User: Here is the target, a BolA-like protein from an oomycete: MTAFPKFLLCAFVMVTSNDLSKKLEEAFNATYVQVEDNSDGCGNKFSVIVVSAAFEGQGLLQRQRAVNEVLRDEMATIHALQMKTWTPAQFEQKKSQGSAEN
And here is the starting nanobody: EVQLVESGGGLVQPGGSLRLSCAASGFTLRHYSMSWVRQAPGKGLEWIGRISARGTTRYNPSLESLVTISRDNSKNTLYLQMNSLRAEDTATYYCARTAVIISPSGISRKMDVWGQGTTVTVSS

The two are predicted to dock like this:
């Protein structure tokens, strides 16, 4: 079945970008959170930026594990999650560079 | 060398108002959750409220109408405004930094830096 409607699959997805943003902000006491819905409105593909002092002294793997743990319930329906986990200092550097790297 | 220093305490009459200050050094205050806590003589610690990194405040419901927490990021300083003071508000007032702690076992919160306290006495 190559023509199964995407909107029918969407009926099972309850995760919004606002839900993710609030949860990430609260969990990390984040200075900044940006959540972009990269799906066709199904809420199953997201890009997130989380900026928190909690990431200071933490390696990238530890930061990503912490985000995955916070979003554990939501990960049941999220198929793709791209994340940028920055300290406040890293965030300031990224803004001055005008790029999305690191 | 991370430090919090409270000031602005003293003697105030019932019904009066007072603003306490908490100067932070060694870290950028706005990137942390900051709390005010008080301890009346012979009593335990009572949480007053907090301000999040994004500036959202939350208060102890029993004190919400009497207090306001704010900050001035350019001065790296936290404030507690208190109004309509009563004798039972006599206490030592502390500011504290709350850190989010990431470990292999998960995420927790800890008040990891405390000030020395400033004493407020409400008396006629």
How does it sit on the target?

Reply: With each chain numbered sequentially, the binder's CDR3 residues V100, I102 and I107 cover a hydrophobic patch around target F28. Binder R54 and R109 form salt bridges with target E25 and E26, respectively. Binder A53 rests against target N29, while binder H31 and Y32 meet target T31 and A53. These structures, and every gain, loss or tie that follows, are computational estimates rather than measurements.

User: Let's call the best design so far the template and compare each round's mutation with it. Should Y32N bind worse?

Reply: Yes, it is predicted to bind far worse. The CDR1 tyrosine lies against target A53, and with asparagine no reliable binding pose emerges. A small polar side chain probably cannot replace the ring's surface.

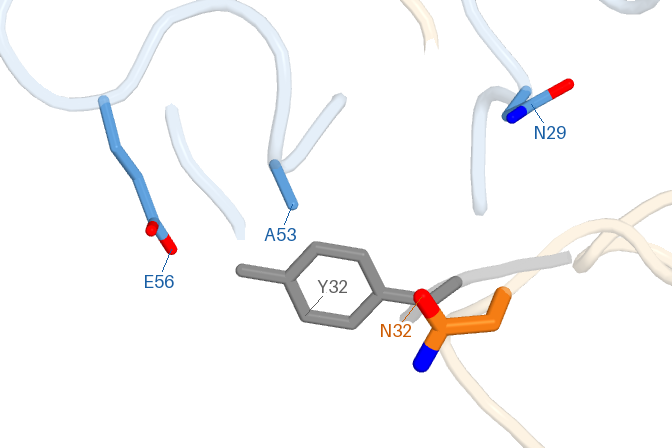
Y32N near target N29, A53 and E56, with the old side chain gray, the new one orange and target residues blue. Throughout, dashed lines are the polar contacts of just the one model drawn; the discussion ignores those that don't recur across predictions.

User: Before I order I107W, does it hurt binding?

Reply: Yes, predicted binding suffers badly. The CDR3 isoleucine fits against target F28 and A66, whereas the variant cannot be placed with confidence. Tryptophan is hydrophobic too, but may be too bulky.

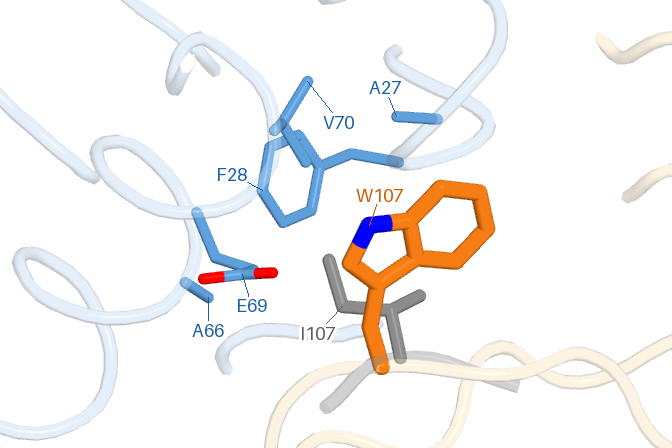
I107W near target F28, A66 and V70.

User: True or false: R30S boosts affinity.

Reply: True, predicted affinity rises, and R30S joins the template. Either side chain at this CDR1 position only grazes target T31, but binder A53 now packs against that threonine. Removing the long arginine may let the neighboring loop settle closer.

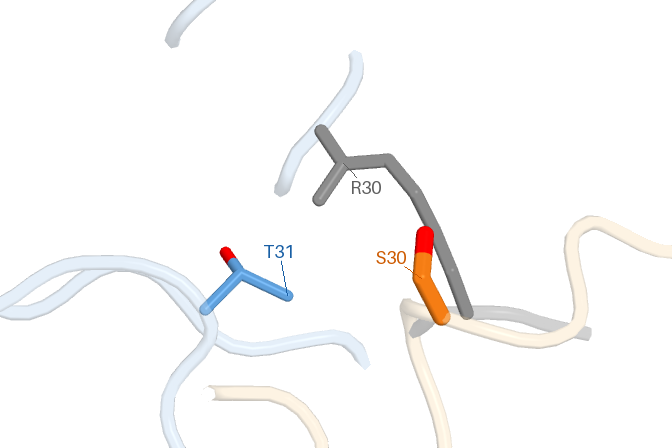
R30S beside target T31.

User: How does binding shift, if at all, with S33R?

Reply: It isn't expected to shift, so the template stays. The CDR1 serine just brushes target N29, while arginine forms a salt bridge with target E26. The cost of pulling both charges from water may cancel the benefit.

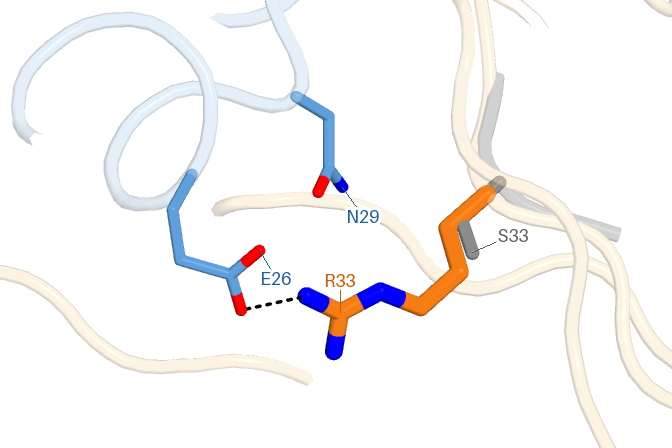
S33R with target E26 and N29.

User: Would S52R bind any differently?

Reply: Yes, more strongly in the prediction, and it is carried forward. The CDR2 serine hardly reaches target N29. Arginine packs against it, pairs with target E25 and hydrogen-bonds to the backbone of target E25 and E26. Binder R109 also gains a hydrogen bond to the backbone of target A27. The longer reach plausibly helps.

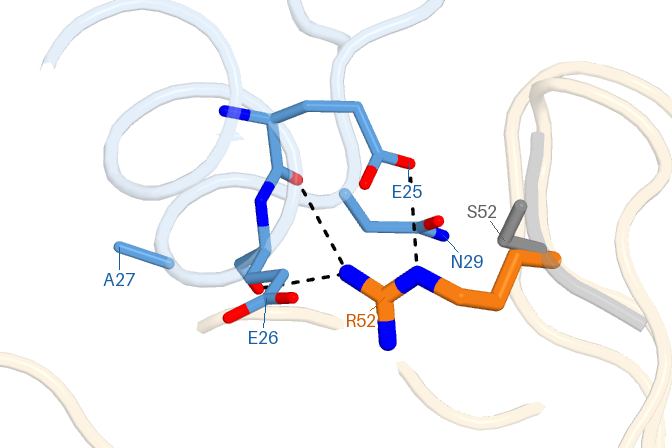
S52R with target E25, E26, A27 and N29.

User: In deciding what to keep, should I expect Y32R to bind worse?

Reply: Yes, it is computed to be worse than the template. Arginine keeps the contact with target A53 and adds a salt bridge to target E56, but binder I102 loses its backbone hydrogen bond to target Q58. The new pairing may come at the expense of CDR3's fit.

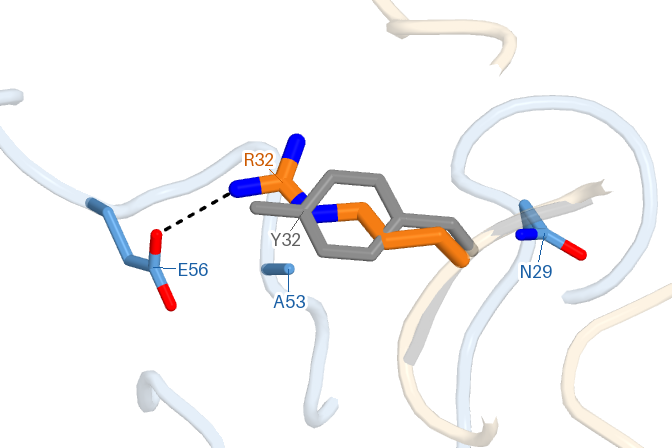
Y32R with target N29, A53 and E56.

User: Would I102N hurt binding if I ordered it?

Reply: Yes, severely, according to the prediction. This CDR3 isoleucine contacts target F28, A54, F55, Q58 and A66, and the variant has no trustworthy pose. An amide is probably a poor match for such a largely nonpolar pocket.

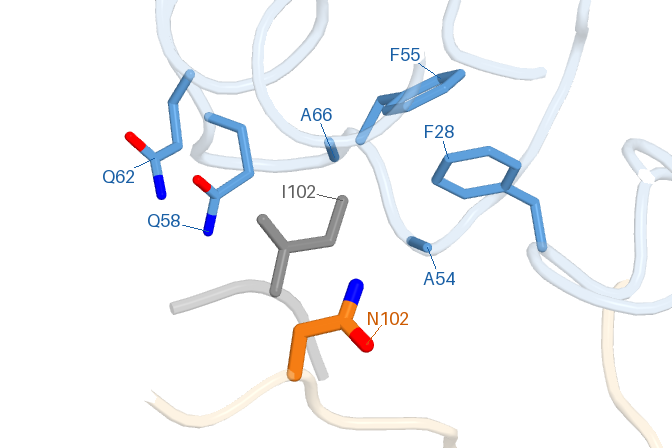
I102N laid onto the earlier design's pose, among target F28, A54, F55, Q58 and A66.

User: True or false: A53M raises affinity.

Reply: False; predicted affinity falls sharply. The binder's CDR2 alanine nestles against target N29 and T31, with a backbone hydrogen bond to N29. Methionine leaves the pose uncertain, suggesting too little room for a long side chain.

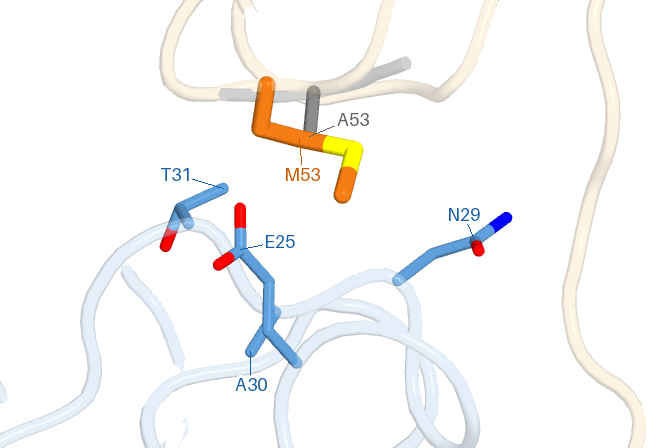
Binder mutation A53M near target N29, A30 and T31.

User: Which way, if any, does I107Q move binding?

Reply: Far downward, as modelled. Isoleucine's packing against target F28 and A66 gives way to no dependable pose. Taken with the tryptophan result, this suggests the site needs both nonpolar character and moderate size.

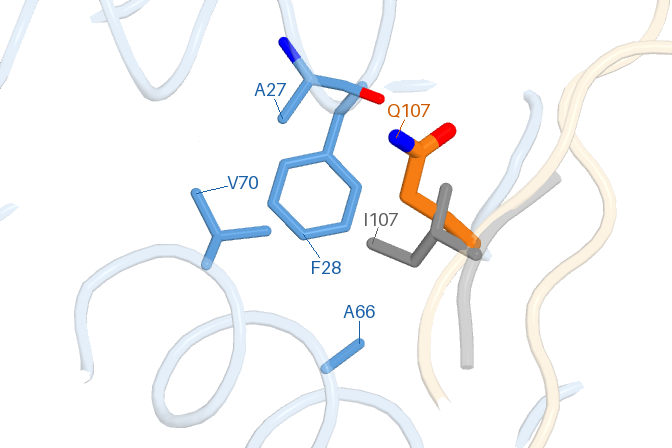
I107Q near target A27, F28, A66 and V70.

User: Does R52N bind any differently from the template?

Reply: No, predicted binding is essentially the same, and arginine stays. Asparagine only skims target N29, giving up the salt bridge and backbone hydrogen bonds, and binder R109 loses its bond to target A27. The contacts don't explain the tie, which cautions against crediting arginine's earlier gain to those bonds.

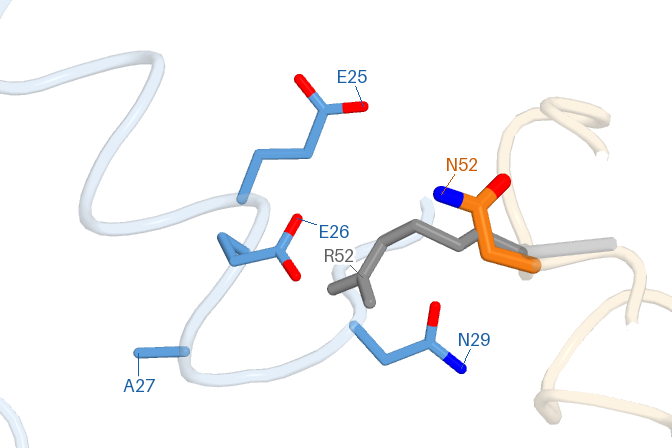
R52N with target E25, E26, A27 and N29.

User: Should the A53L variant bind worse than the template?

Reply: Yes, far worse by prediction. Leucine still touches target N29 and T31, and binder V100 gains contact with N29, but alanine's backbone hydrogen bond is gone. Binder R52 also loses its bonds to target E25 and E26. As with methionine, extra bulk probably displaces CDR2.

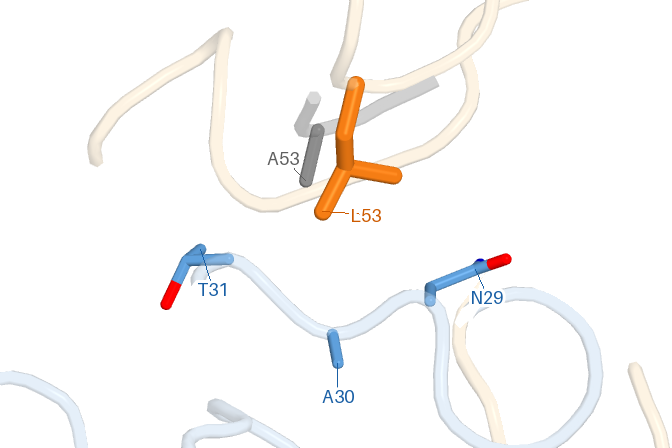
Binder mutation A53L against target N29, A30 and T31.

User: Before R54D goes on the order sheet, does it harm binding?

Reply: Yes, modelled binding weakens. In the template, this CDR2 arginine lies along target E25, A30 and T31. Aspartate loses that packing and puts a negative charge near E25, where repulsion is likely.

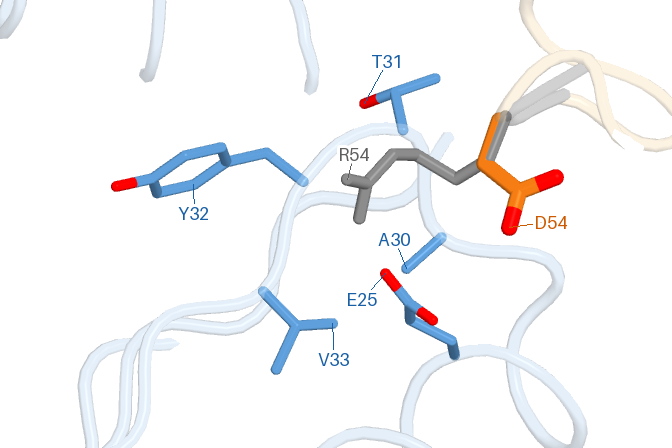
R54D near target E25, A30 and T31.

User: True or false: R52Y improves affinity.

Reply: False; computed affinity goes down. Tyrosine leans on target E26 in place of arginine's polar bonds, and binder Y32 comes away from target A53. Binder S33, T56 and R58 gain contacts with target N29, E25 and E26, respectively, so the ring seems to rearrange the interface without improving it.

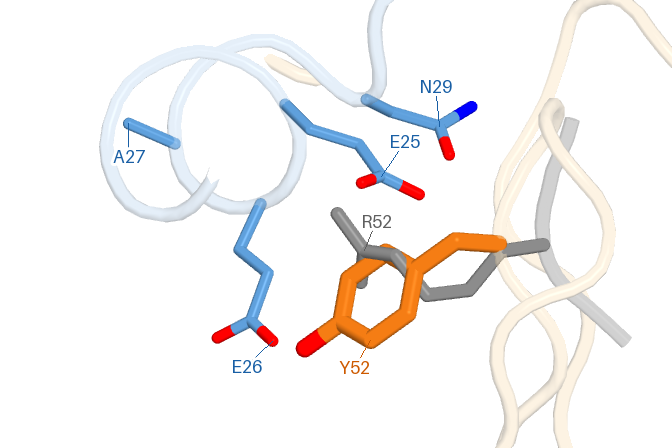
R52Y with target E25, E26, A27 and N29.

User: Can you tell me whether S30T shifts binding?

Reply: No real shift is predicted, so serine stays. Both small polar residues scarcely touch target T31, leaving threonine's extra methyl group with apparently little to do.

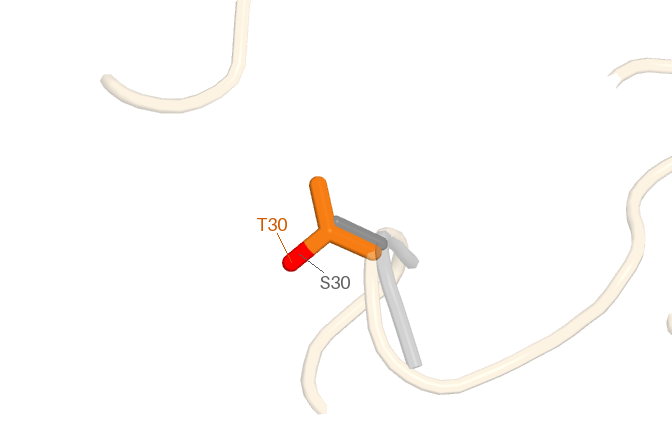
S30T, with no target residue close enough to be drawn.

User: Would R52K make any difference to binding?

Reply: Essentially none is expected, and the template keeps arginine. Lysine lacks arginine's hydrogen bonds to the target backbone but forms salt bridges with target E25 and E26. Another flexible, positive side chain seems to suit this acidic edge about as well.

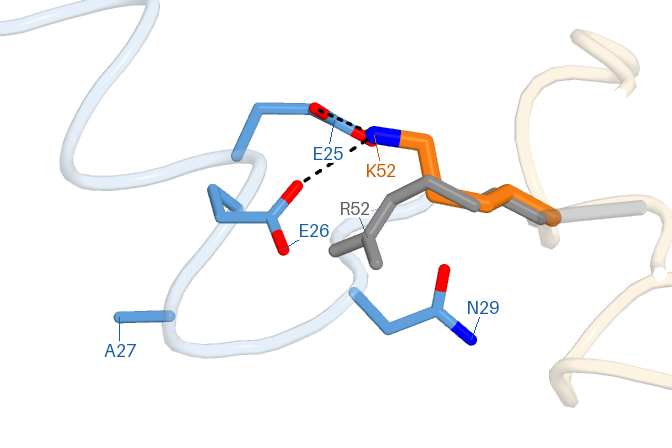
R52K with target E25, E26, A27 and N29.

User: Should I expect V100L to bind worse than the template?

Reply: Yes, the prediction is worse. Like valine, leucine at this CDR3 position contacts target F28 and A54. However, binder I102 loses its packing against target F28 and its hydrogen bond to target Q58, and binder R109 loses its bond to the backbone of target E26. The larger side chain may nudge the loop out of place.

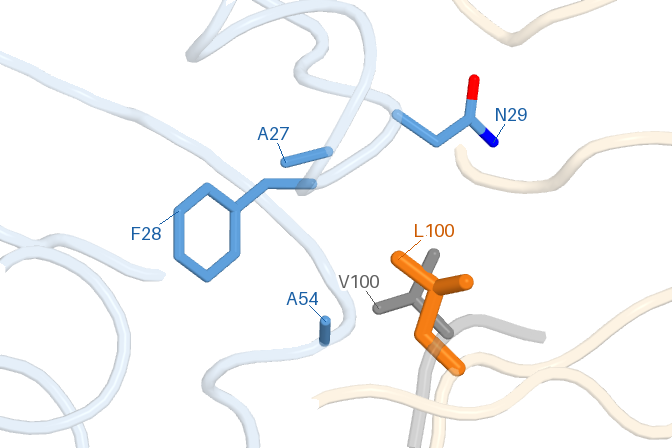
V100L near target F28, N29 and A54.

User: If I order S33I, does binding suffer?

Reply: No, it is predicted to improve, and this becomes the template. Isoleucine packs against target N29, which serine barely reaches. Binder R52 gives up its own contact with N29 and its hydrogen bonds to the target backbone, so the new packing appears to outweigh those losses.

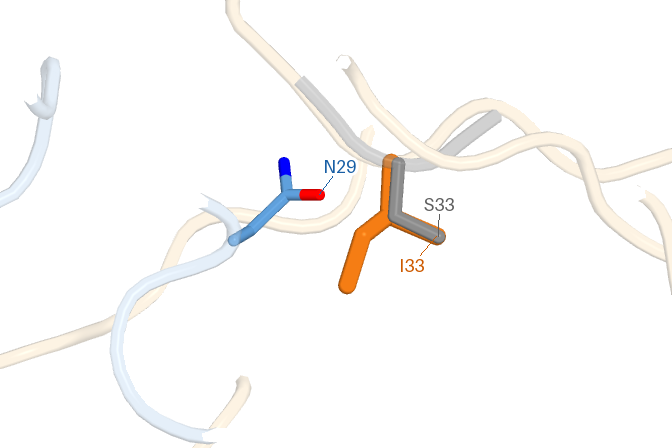
S33I beside target N29.

User: Which design is best overall?

Reply: The one carrying R30S, S33I and S52R, which has a confidently modelled interface and is predicted to bind far better than the start.
Its sequence is: EVQLVESGGGLVQPGGSLRLSCAASGFTLSHYIMSWVRQAPGKGLEWIGRIRARGTTRYNPSLESLVTISRDNSKNTLYLQMNSLRAEDTATYYCARTAVIISPSGISRKMDVWGQGTTVTVSS

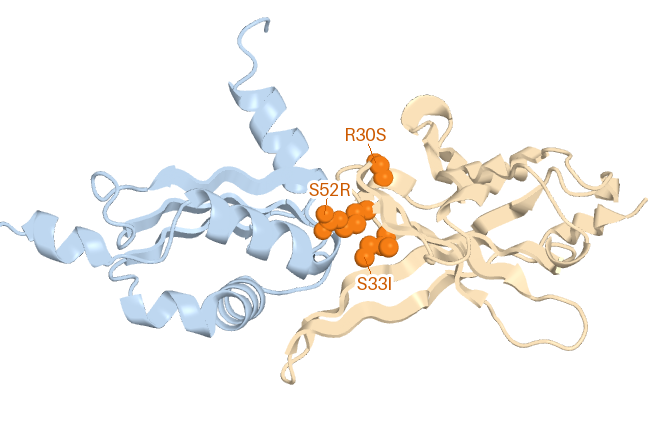
The final complex, with the target pale blue, the binder pale orange and side chains that differ from the start as orange spheres.

User: What does this target want from a binder?

Reply: The predictions favor branched, nonpolar side chains of closely matched size around target F28: binder V100, I102 and I107. They disfavor polar replacements at 102 and 107 and extra bulk at 100 and 107.

Around target N29 and T31, they favor a small alanine at binder position 53, isoleucine at 33, and serine or threonine at 30. At binder position 32, tyrosine fares better than asparagine or arginine.

Beside target E25 and E26, arginine is preferred to aspartate at binder position 54, while 52 accepts arginine, lysine or asparagine more readily than tyrosine. An added salt bridge does not reliably improve predicted binding, so favor close packing that leaves the CDR3 contacts and binder A53's backbone hydrogen bond intact.